The target is a flavodoxin family protein from Glycomycetaceae.

Target sequence: MDNSQRRFLFILGSARDERNESNTEILTRQAAQQLPEGTEQEWIRLTDYPLDPFRDRSDSGDTPTFPKGNEKALLDATLAATDLVIASPLYWYGVSSYTQAYLEYWDKWFLIPELNFEERMKGRNLWGVTAMGVKQTEHSDPLRDKLSLTAEFMSMEWKGFLVATSGGSGQIRKREEAMVKAKEFFA

Starting minibinder sequence: MTLSERLTAIANDPDFDLGFSASLFDGLDEARSAISDGISKYFAEYGEKELEDLNIDRFIDFMQDFFDENGFTLAQIEFLSNAVYNIIDKLEAQ

In silico complex, binder last:
């Protein structure tokens, strides 16, 4: 695929408010700087697009309601992307609740025939990013594996997982090894 | 003052907020002692240098290993590491 045809969607799952820099977001933005000039990029912070808790209505027999509002915006961005980057802090060995809610809505979209969601996502690229507070980076394996299984289920291409160690808010900038890893991630 | 003395002074400054609840430690004195001991050990092993020459990756990795070797839990190591970053930030702001 020609790089001029790629559109990266960055889903930022940080629970931090805008005054506290997310290390995961910093790491992701560092990685994105290496994308070729002109590559289309869309950046979505999930706290800016609140979703109601997911309700599993698959047994109701009713057709799911068509997405509106924030859900529609997230759906449209998802369907427009050739490359989806899930950037979530590591919370209790998994993605943030905001990120999990976003992924759970894929189940609803899967059930709306007019979206053709499964076929449209097939073959698209999925990437993962997380920052964590201690050197034992294998503690992020459950988050990585959640995303890789998501890619497998959706017949997407699992492209890779960027994990790096940091301190508190914004301090990952001081970790040269993390910044170097980020710069190499999409290369 | 040497870099180790400057970092240690901030670590032991009772007015400096280490950024954490005492519930993870038996008071903040335990945390301050661990940080001070790690700083002392690092500079004894690697030598004094100016702040601009400090290899932060090596320093933080050393401090985390030191905390682990001294029996701190993962949660404690995360707090202590954060405090070390805050100490460096404070020194850089001076």
């Amino acid at each position: 695929m020609d790089n001029s045809q790629r559109r990266f969607l960055f889903i930022l799952g940080s629970a931090r408010d805008e005054r506290n820099e997310s290390n995961t977001e910093i790491l992701t933005r560092q990685a994105a700087q290496q994308l070729p000039e002109g590559t289309e990029q869309e950046w979505i912070r999930l706290t800016d697009y609140p979703l109601d808790p997911f309700r599993d209505r698959s047994d109701s027999g009713d057709t799911p309601t068509f997405p509106k509002g924030n859900e529609k915006a997230l759906l449209d961005a998802t369907l427009a992307a050739t490359d989806l980057v899930i950037a979530s802090p590591l919370y209790w060995y998994g993605v943030s609740s905001y990120t999990q809610a976003y992924l759970e809505y894929w189940d609803k979209w899967f059930l709306i025939p007019e979206l053709n969601f499964e076929e449209r996502m097939k073959g698209r690229n999925l990437w993962g990013v997380t920052a964590m507070g201690v050197k034992q980076t294998e503690h992020s394996d459950p988050l990585r594996d959640k995303l890789s299984l998501t890619a497998e289920f959706m017949s997407m291409e699992w492209k890779g997982f960027l994990v790096a160690t940091s301190g508190g808010s914004g301090q990952i900038r001081k970790r040269e090894e993390a910044m170097v890893k980020a710069k190499e991630f999409f290369a | 003052m040497t870099l180790s003395e400057r970092l240690t002074a901030i670590a032991n400054d009772p007015d400096f907020d280490l950024g954490f609840s005492a519930s993870l430690f038996d008071g903040l004195d335990e945390a301050r002692s661990a940080i001070s001991d790690g700083i002392s050990k690092y500079f004894a092993e690697y030598g004094e240098k100016e702040l601009e020459d400090l290899n932060i990756d090596r320093f933080i990795d050393f401090m985390q290993d030191f905390f682990d070797e001294n029996g701190f839990t993962l949660a404690q190591i995360e707090f202590l590491s954060n405090a070390v970053y805050n100490i460096i930030d404070k020194l850089e702001a001076q």

All structures and effects on binding described here come from computational prediction, not from laboratory measurement.

## Step 1: Y85W

The starting design is our first reference, the best design so far. Y85W enlarges Tyr85 in binder helix 4, which touches target Ser166, Gly167, Gln171, Lys174 and Arg175, and hydrogen-bonds to that arginine. Following Y85W, the binder is predicted to bind more weakly. It can no longer be placed reliably on the target, perhaps because tryptophan is too bulky or lacks the hydroxyl. We keep tyrosine.

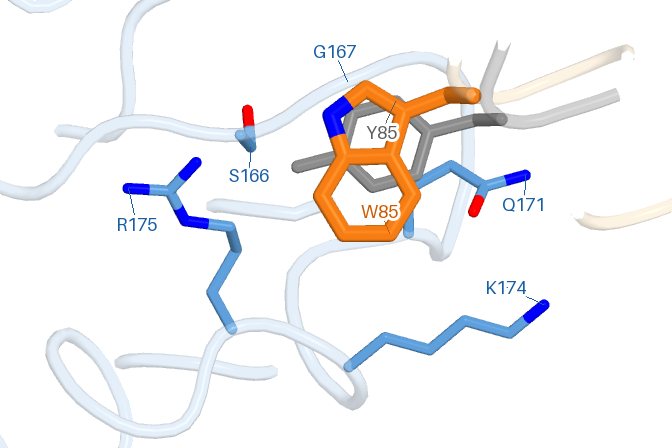
Y85W, with the old side chain in gray, the new one in orange, and target Ser166, Gly167, Gln171, Lys174 and Arg175 in blue. Only one of the repeated predictions is pictured each time, with dashes for its possible hydrogen bonds; only those that persist from model to model count as bonds in the text.

## Step 2: D57N

D57N neutralizes Asp57 in binder helix 3. This aspartate forms a salt bridge with target Arg175 and hydrogen-bonds to the backbone of target Glu176 and Glu177, close to their negative charges. Under D57N, the interface is expected to weaken. The bound arrangement becomes uncertain, but the result suggests that the charged contacts outweigh the nearby repulsion.

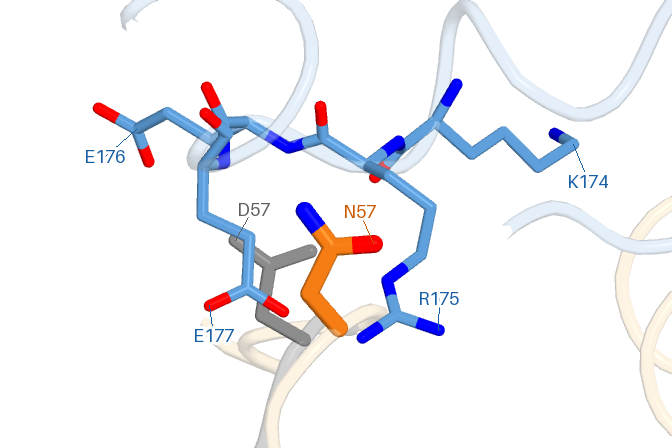
D57N, overlaid on the reference pose beside target Lys174, Arg175, Glu176 and Glu177.

## Step 3: D57N and E92R

D57N again removes the charge facing target Arg175, while E92R reverses that of Glu92 in binder helix 4, a salt-bridge partner of target Lys174. The pair likely makes a poorer binder than the reference. No dependable complex emerges. Arginine could repel the lysine, but D57N is already unfavorable alone, so the effect of E92R is unknown.

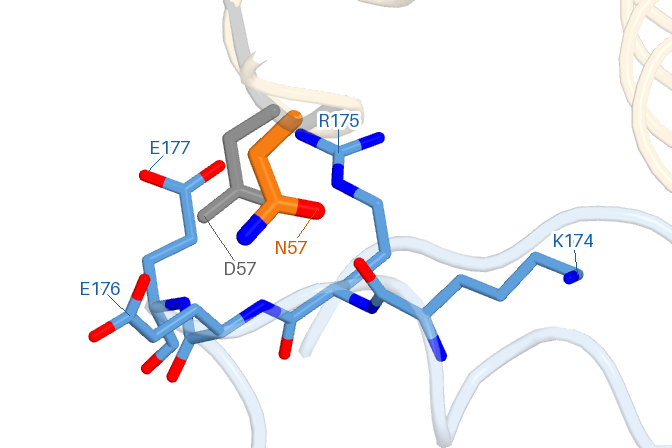
D57N in the double mutant, overlaid on the reference pose beside target Lys174, Arg175, Glu176 and Glu177.

## Step 4: I56E and D57Q

In binder helix 3, I56E replaces an isoleucine resting against target Lys174, and D57Q replaces the aspartate paired with target Arg175. Predicted binding after these mutations is worse than that of the reference. The new contacts are unresolved. Losing the charge at position 57 is again a plausible cause, although either mutation could be responsible.

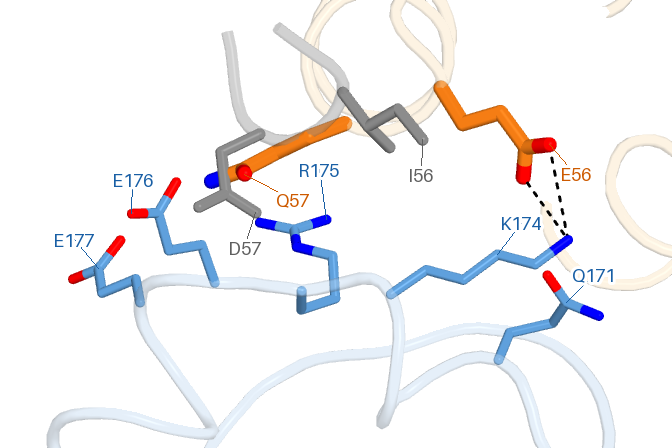
I56E and D57Q, with target Gln171, Lys174, Arg175, Glu176 and Glu177.

## Step 5: E92D

E92D shortens binder Glu92 by one methylene group while keeping the charge that pairs with target Lys174. Relative to the reference, it is likely detrimental to binding. The binder's placement is too uncertain to show why, but aspartate may not reach the lysine as well.

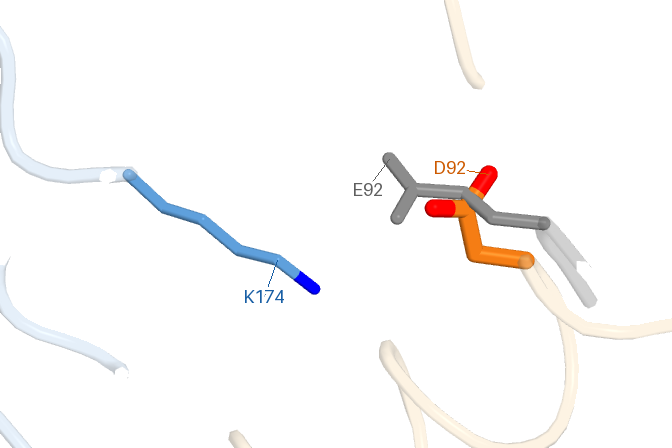
E92D beside target Lys174.

## Step 6: E78Q

E78Q turns Glu78, which lies in binder helix 4 against target Gly133, into an amide of similar size. I'd call it a predicted loss for binding. No trustworthy pose results, and the original contact does not explain the cost. The starting design remains the reference.

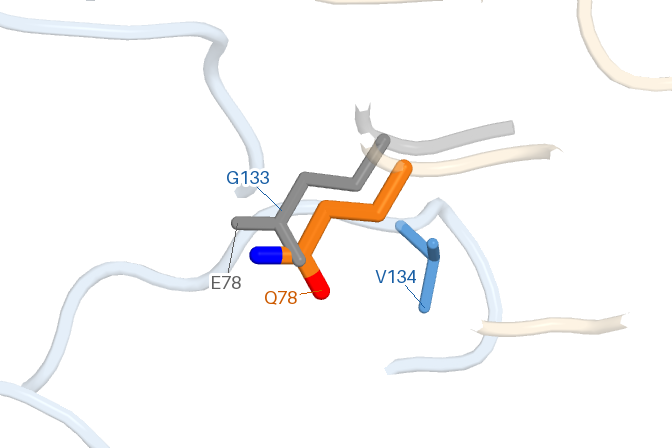
E78Q, with target Gly133 and Val134.

## Step 7: I60F

I60F puts an aromatic ring in binder helix 3, where Ile60 touches target Arg175. Following I60F, the binder is predicted to bind more strongly. Phe60 contacts the same arginine, and its flat ring may offer broader packing or a cation–π interaction, the attraction between a positive charge and an aromatic face. This design becomes the reference.

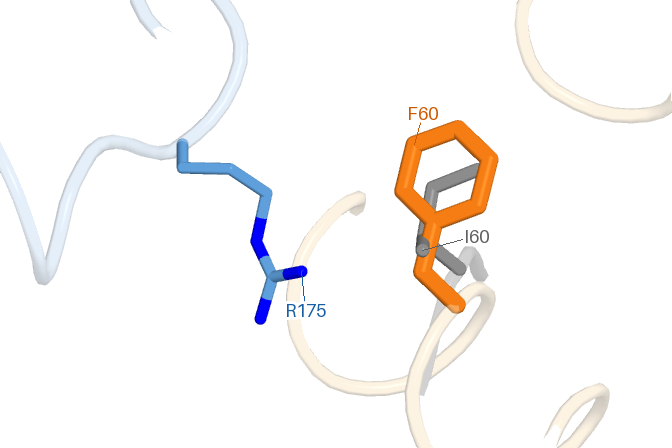
I60F beside target Arg175.

## Step 8: G38A

G38A adds a methyl group to Gly38 in binder helix 2, which has no consistent contact with the target. Under G38A, the modelled interface is neither clearly stronger nor weaker. Alanine also stays off the interface. It generally favors helices more than glycine does, but no binding benefit appears, so we keep glycine.

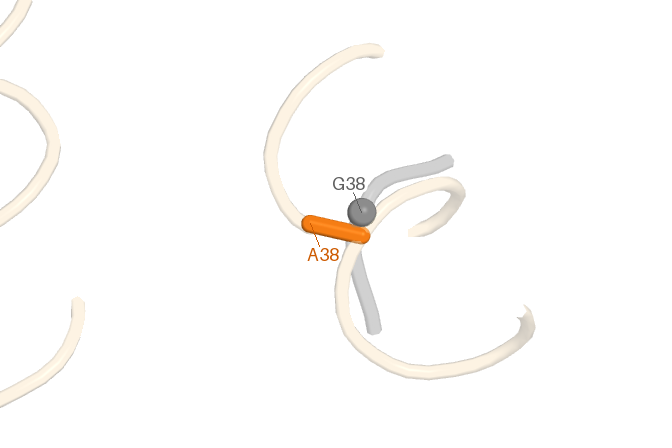
G38A, with no target residue close enough to draw.

## Step 9: D89T

D89T replaces Asp89 in binder helix 4, which hydrogen-bonds to target Gln171 and forms a salt bridge with target Lys174. It likely makes a far poorer binder than the reference. The complex is no longer reliably defined. Threonine cannot form the salt bridge, and its branched side chain may also suit the helix poorly.

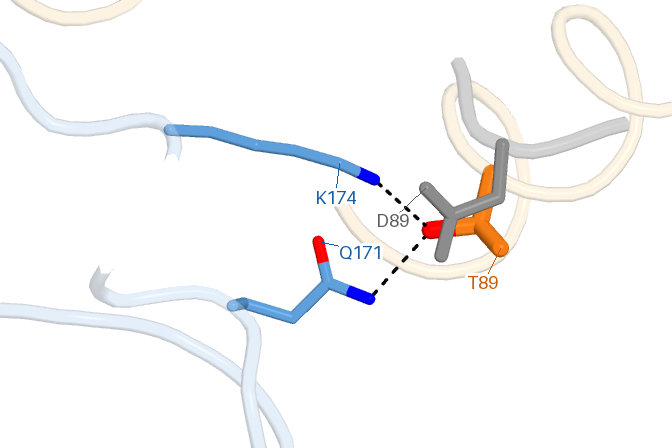
D89T, with target Gln171 and Lys174.

## Step 10: L18F

L18F enlarges Leu18, a binder loop residue without a lasting target contact. Computed binding after L18F is about on par with that of the reference. Phenylalanine finds no target partner either, which probably explains the result, and the mutation is left behind.

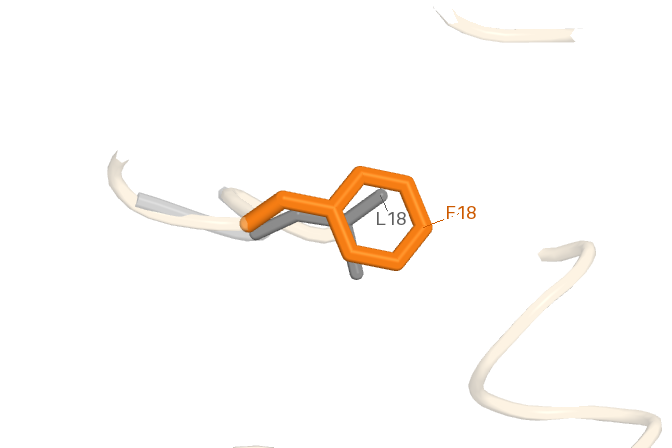
L18F, with no target residue within drawing distance.

## Step 11: K49V and Q76R

K49V removes a positive charge from a binder loop, and Q76R adds one to binder helix 4. Neither original residue regularly touches the target. Together they are likely beneficial for binding, and both enter the reference.

The new side chains also make no steady target contact. Elsewhere, binder Asp61 now leans against target Lys135, while binder Asn82 loses its hydrogen bond to the backbone of target Gly168. These shifts do not clearly explain the gain, and neither mutation can be credited alone.

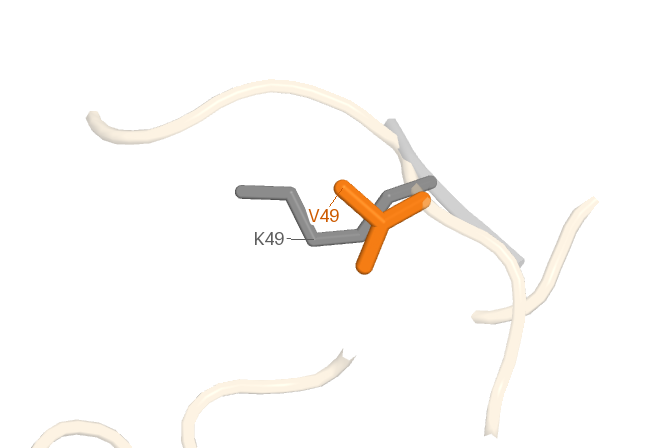
K49V, with no target residue near enough to show.

## Step 12: D89T

D89T is now applied to the updated reference, where binder Asp89 still engages target Gln171 and Lys174. I'd call it a predicted loss again, though a smaller one than before. Thr89 keeps a hydrogen bond to Gln171 but has no salt bridge. Binder Asn86 loses its bond to Gln171, and binder Asn82 regains its bond to target Gly168. The missing charge is a likely cost in both backgrounds.

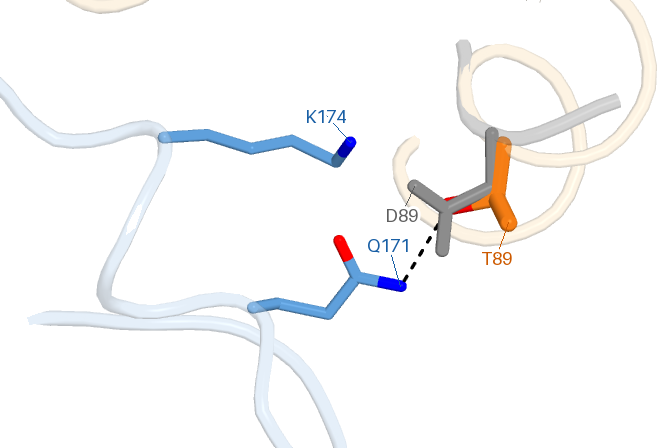
D89T in the updated background, with target Gln171 and Lys174.

## Step 13: D61N

D61N neutralizes Asp61 in binder helix 3, which touches target Lys135 and forms a salt bridge with target Arg175. Following D61N, the binder is expected to bind more weakly. Asn61 hydrogen-bonds to the arginine and leaves the lysine, while binder Asn82 again bonds to target Gly168. Neutral hydrogen bonds apparently do not make up for the charge pair.

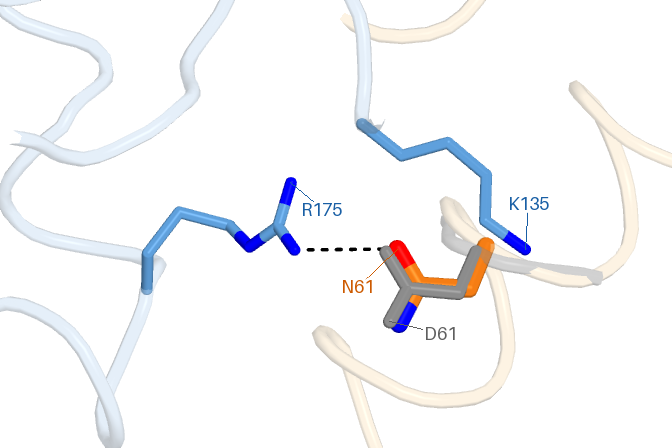
D61N, with target Lys135 and Arg175.

## Step 14: F60Y

F60Y adds a hydroxyl to binder Phe60, which in this reference touches both target Lys174 and Arg175. Under F60Y, the predicted interface becomes weaker. Tyr60 retains only the arginine contact, and binder Ile56 and Ile88 also lose touch with Lys174. The hydroxyl may disturb the packing around that lysine, so phenylalanine stays.

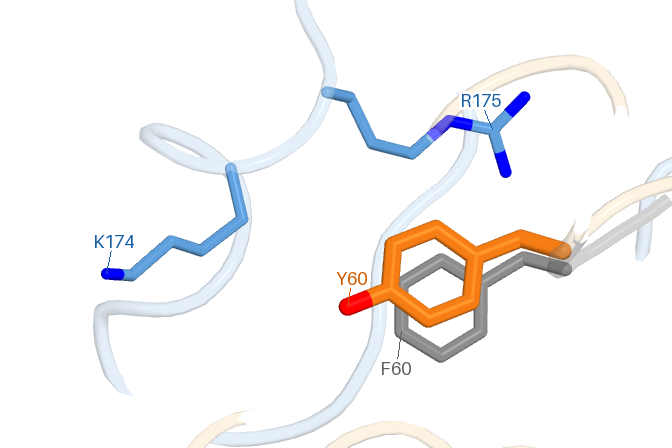
F60Y, with target Lys174 and Arg175.

## Step 15: Q64E

Q64E charges Gln64 in binder helix 3, which lies against target Val134 and Lys135 and hydrogen-bonds to the backbone of target Gly133 and Lys135. The resulting binder is likely on par with the reference, which stays unchanged.

Glu64 keeps these contacts except the Gly133 bond, plausibly because a carboxylate cannot donate a hydrogen bond. Binder Leu74 and Glu78 now reach target Val134, which may compensate, and binder Ile56 shifts from target Lys174 to Glu176.

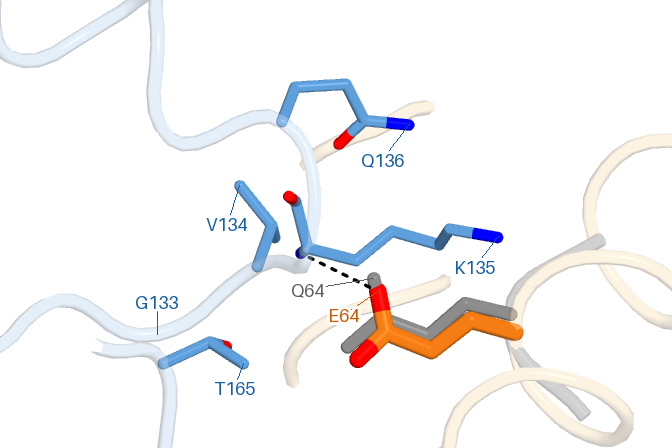
Q64E, with target Gly133, Val134, Lys135, Gln136 and Thr165.

## Step 16: E78I

E78I makes binder Glu78, next to target Gly133, hydrophobic. Predicted binding after E78I roughly matches that of the reference, so glutamate stays. Ile78 touches target Val134 instead, binder Leu74 leaves target His139, and binder Ile56 trades target Lys174 for Glu176. New hydrophobic contact may offset the losses. Despite the E78Q result, a negative charge here does not seem essential.

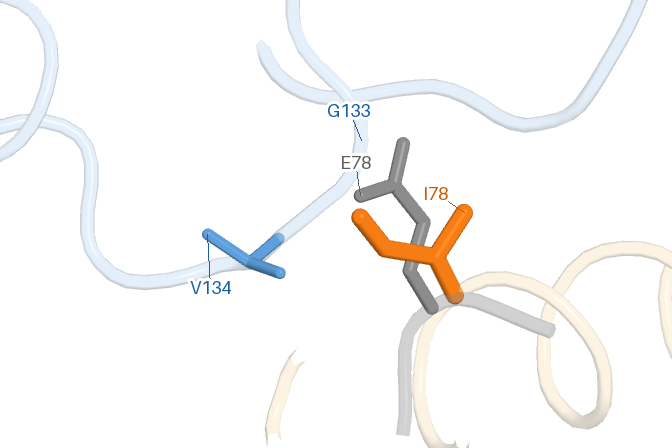
E78I, with target Gly133 and Val134.

## Step 17: D65W

D65W replaces Asp65 in binder helix 3, which sits against target Lys135 in a salt bridge. Relative to the reference, it is likely detrimental to binding. Trp65 only grazes the lysine, binder Asp61 loses contact with it, and binder Ile88 parts from target Lys174. The large ring seems to offer little in exchange for the lost charge.

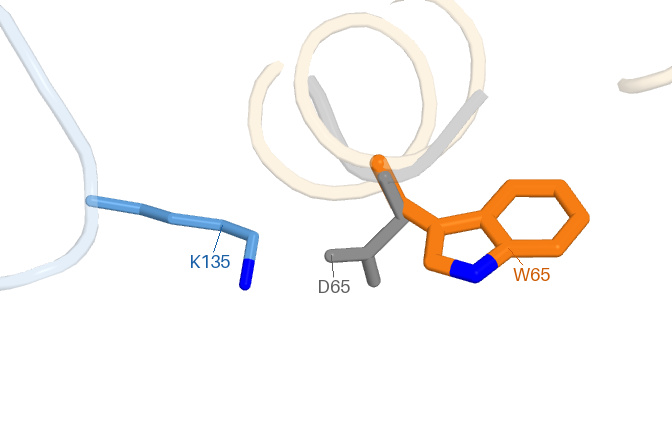
D65W beside target Lys135.

## Step 18: I56Y

I56Y puts a tyrosine in place of binder Ile56, which rests against target Lys174. I'd call it a large predicted win for binding, and it joins the reference. Tyr56 touches the same lysine, so the contacts alone do not explain the size of the gain. The ring may cover more of the lysine's hydrocarbon chain or attract its charged tip.

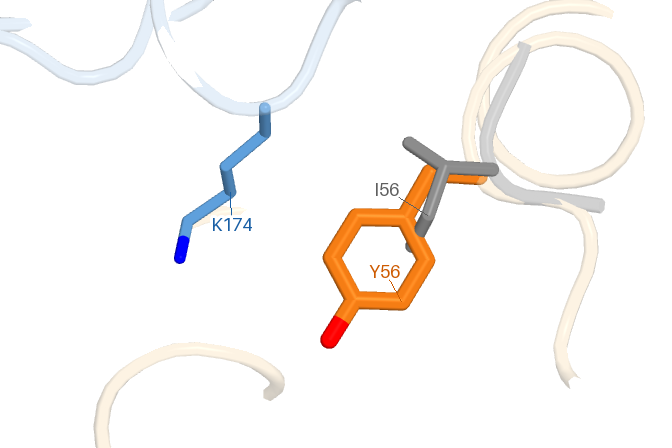
I56Y beside target Lys174.

## What the predictions favor

The best design carries K49V, I56Y, I60F and Q76R. It has a confidently modelled interface and is predicted to bind far better than the starting design.

Final sequence: MTLSERLTAIANDPDFDLGFSASLFDGLDEARSAISDGISKYFAEYGEVELEDLNYDRFFDFMQDFFDENGFTLARIEFLSNAVYNIIDKLEAQ

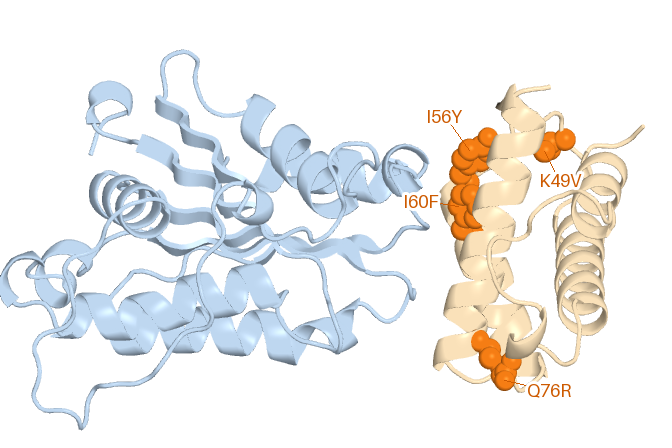
The final complex, with the target in pale blue, the binder in pale orange and the side chains that differ from the start as orange spheres.

Binder helices 3 and 4 carry the interface, largely around target Lys135, Lys174 and Arg175. The predictions favor particular aromatic rings beside the latter two: tyrosine at binder position 56, phenylalanine at 60 and tyrosine at 85. They also favor acidic partners for all three, with binder Asp57 and Asp61 facing Arg175, Asp65 facing Lys135, and Asp89 and Glu92 facing Lys174.

Binder position 64 accepts glutamine or glutamate, and position 78 accepts glutamate or isoleucine. Val49 and Arg76 are supported only as a pair. Avoid neutralizing the interface aspartates, shortening Glu92, or placing tyrosine at 60, glutamine at 78 or tryptophan at 85, since each is predicted to weaken binding.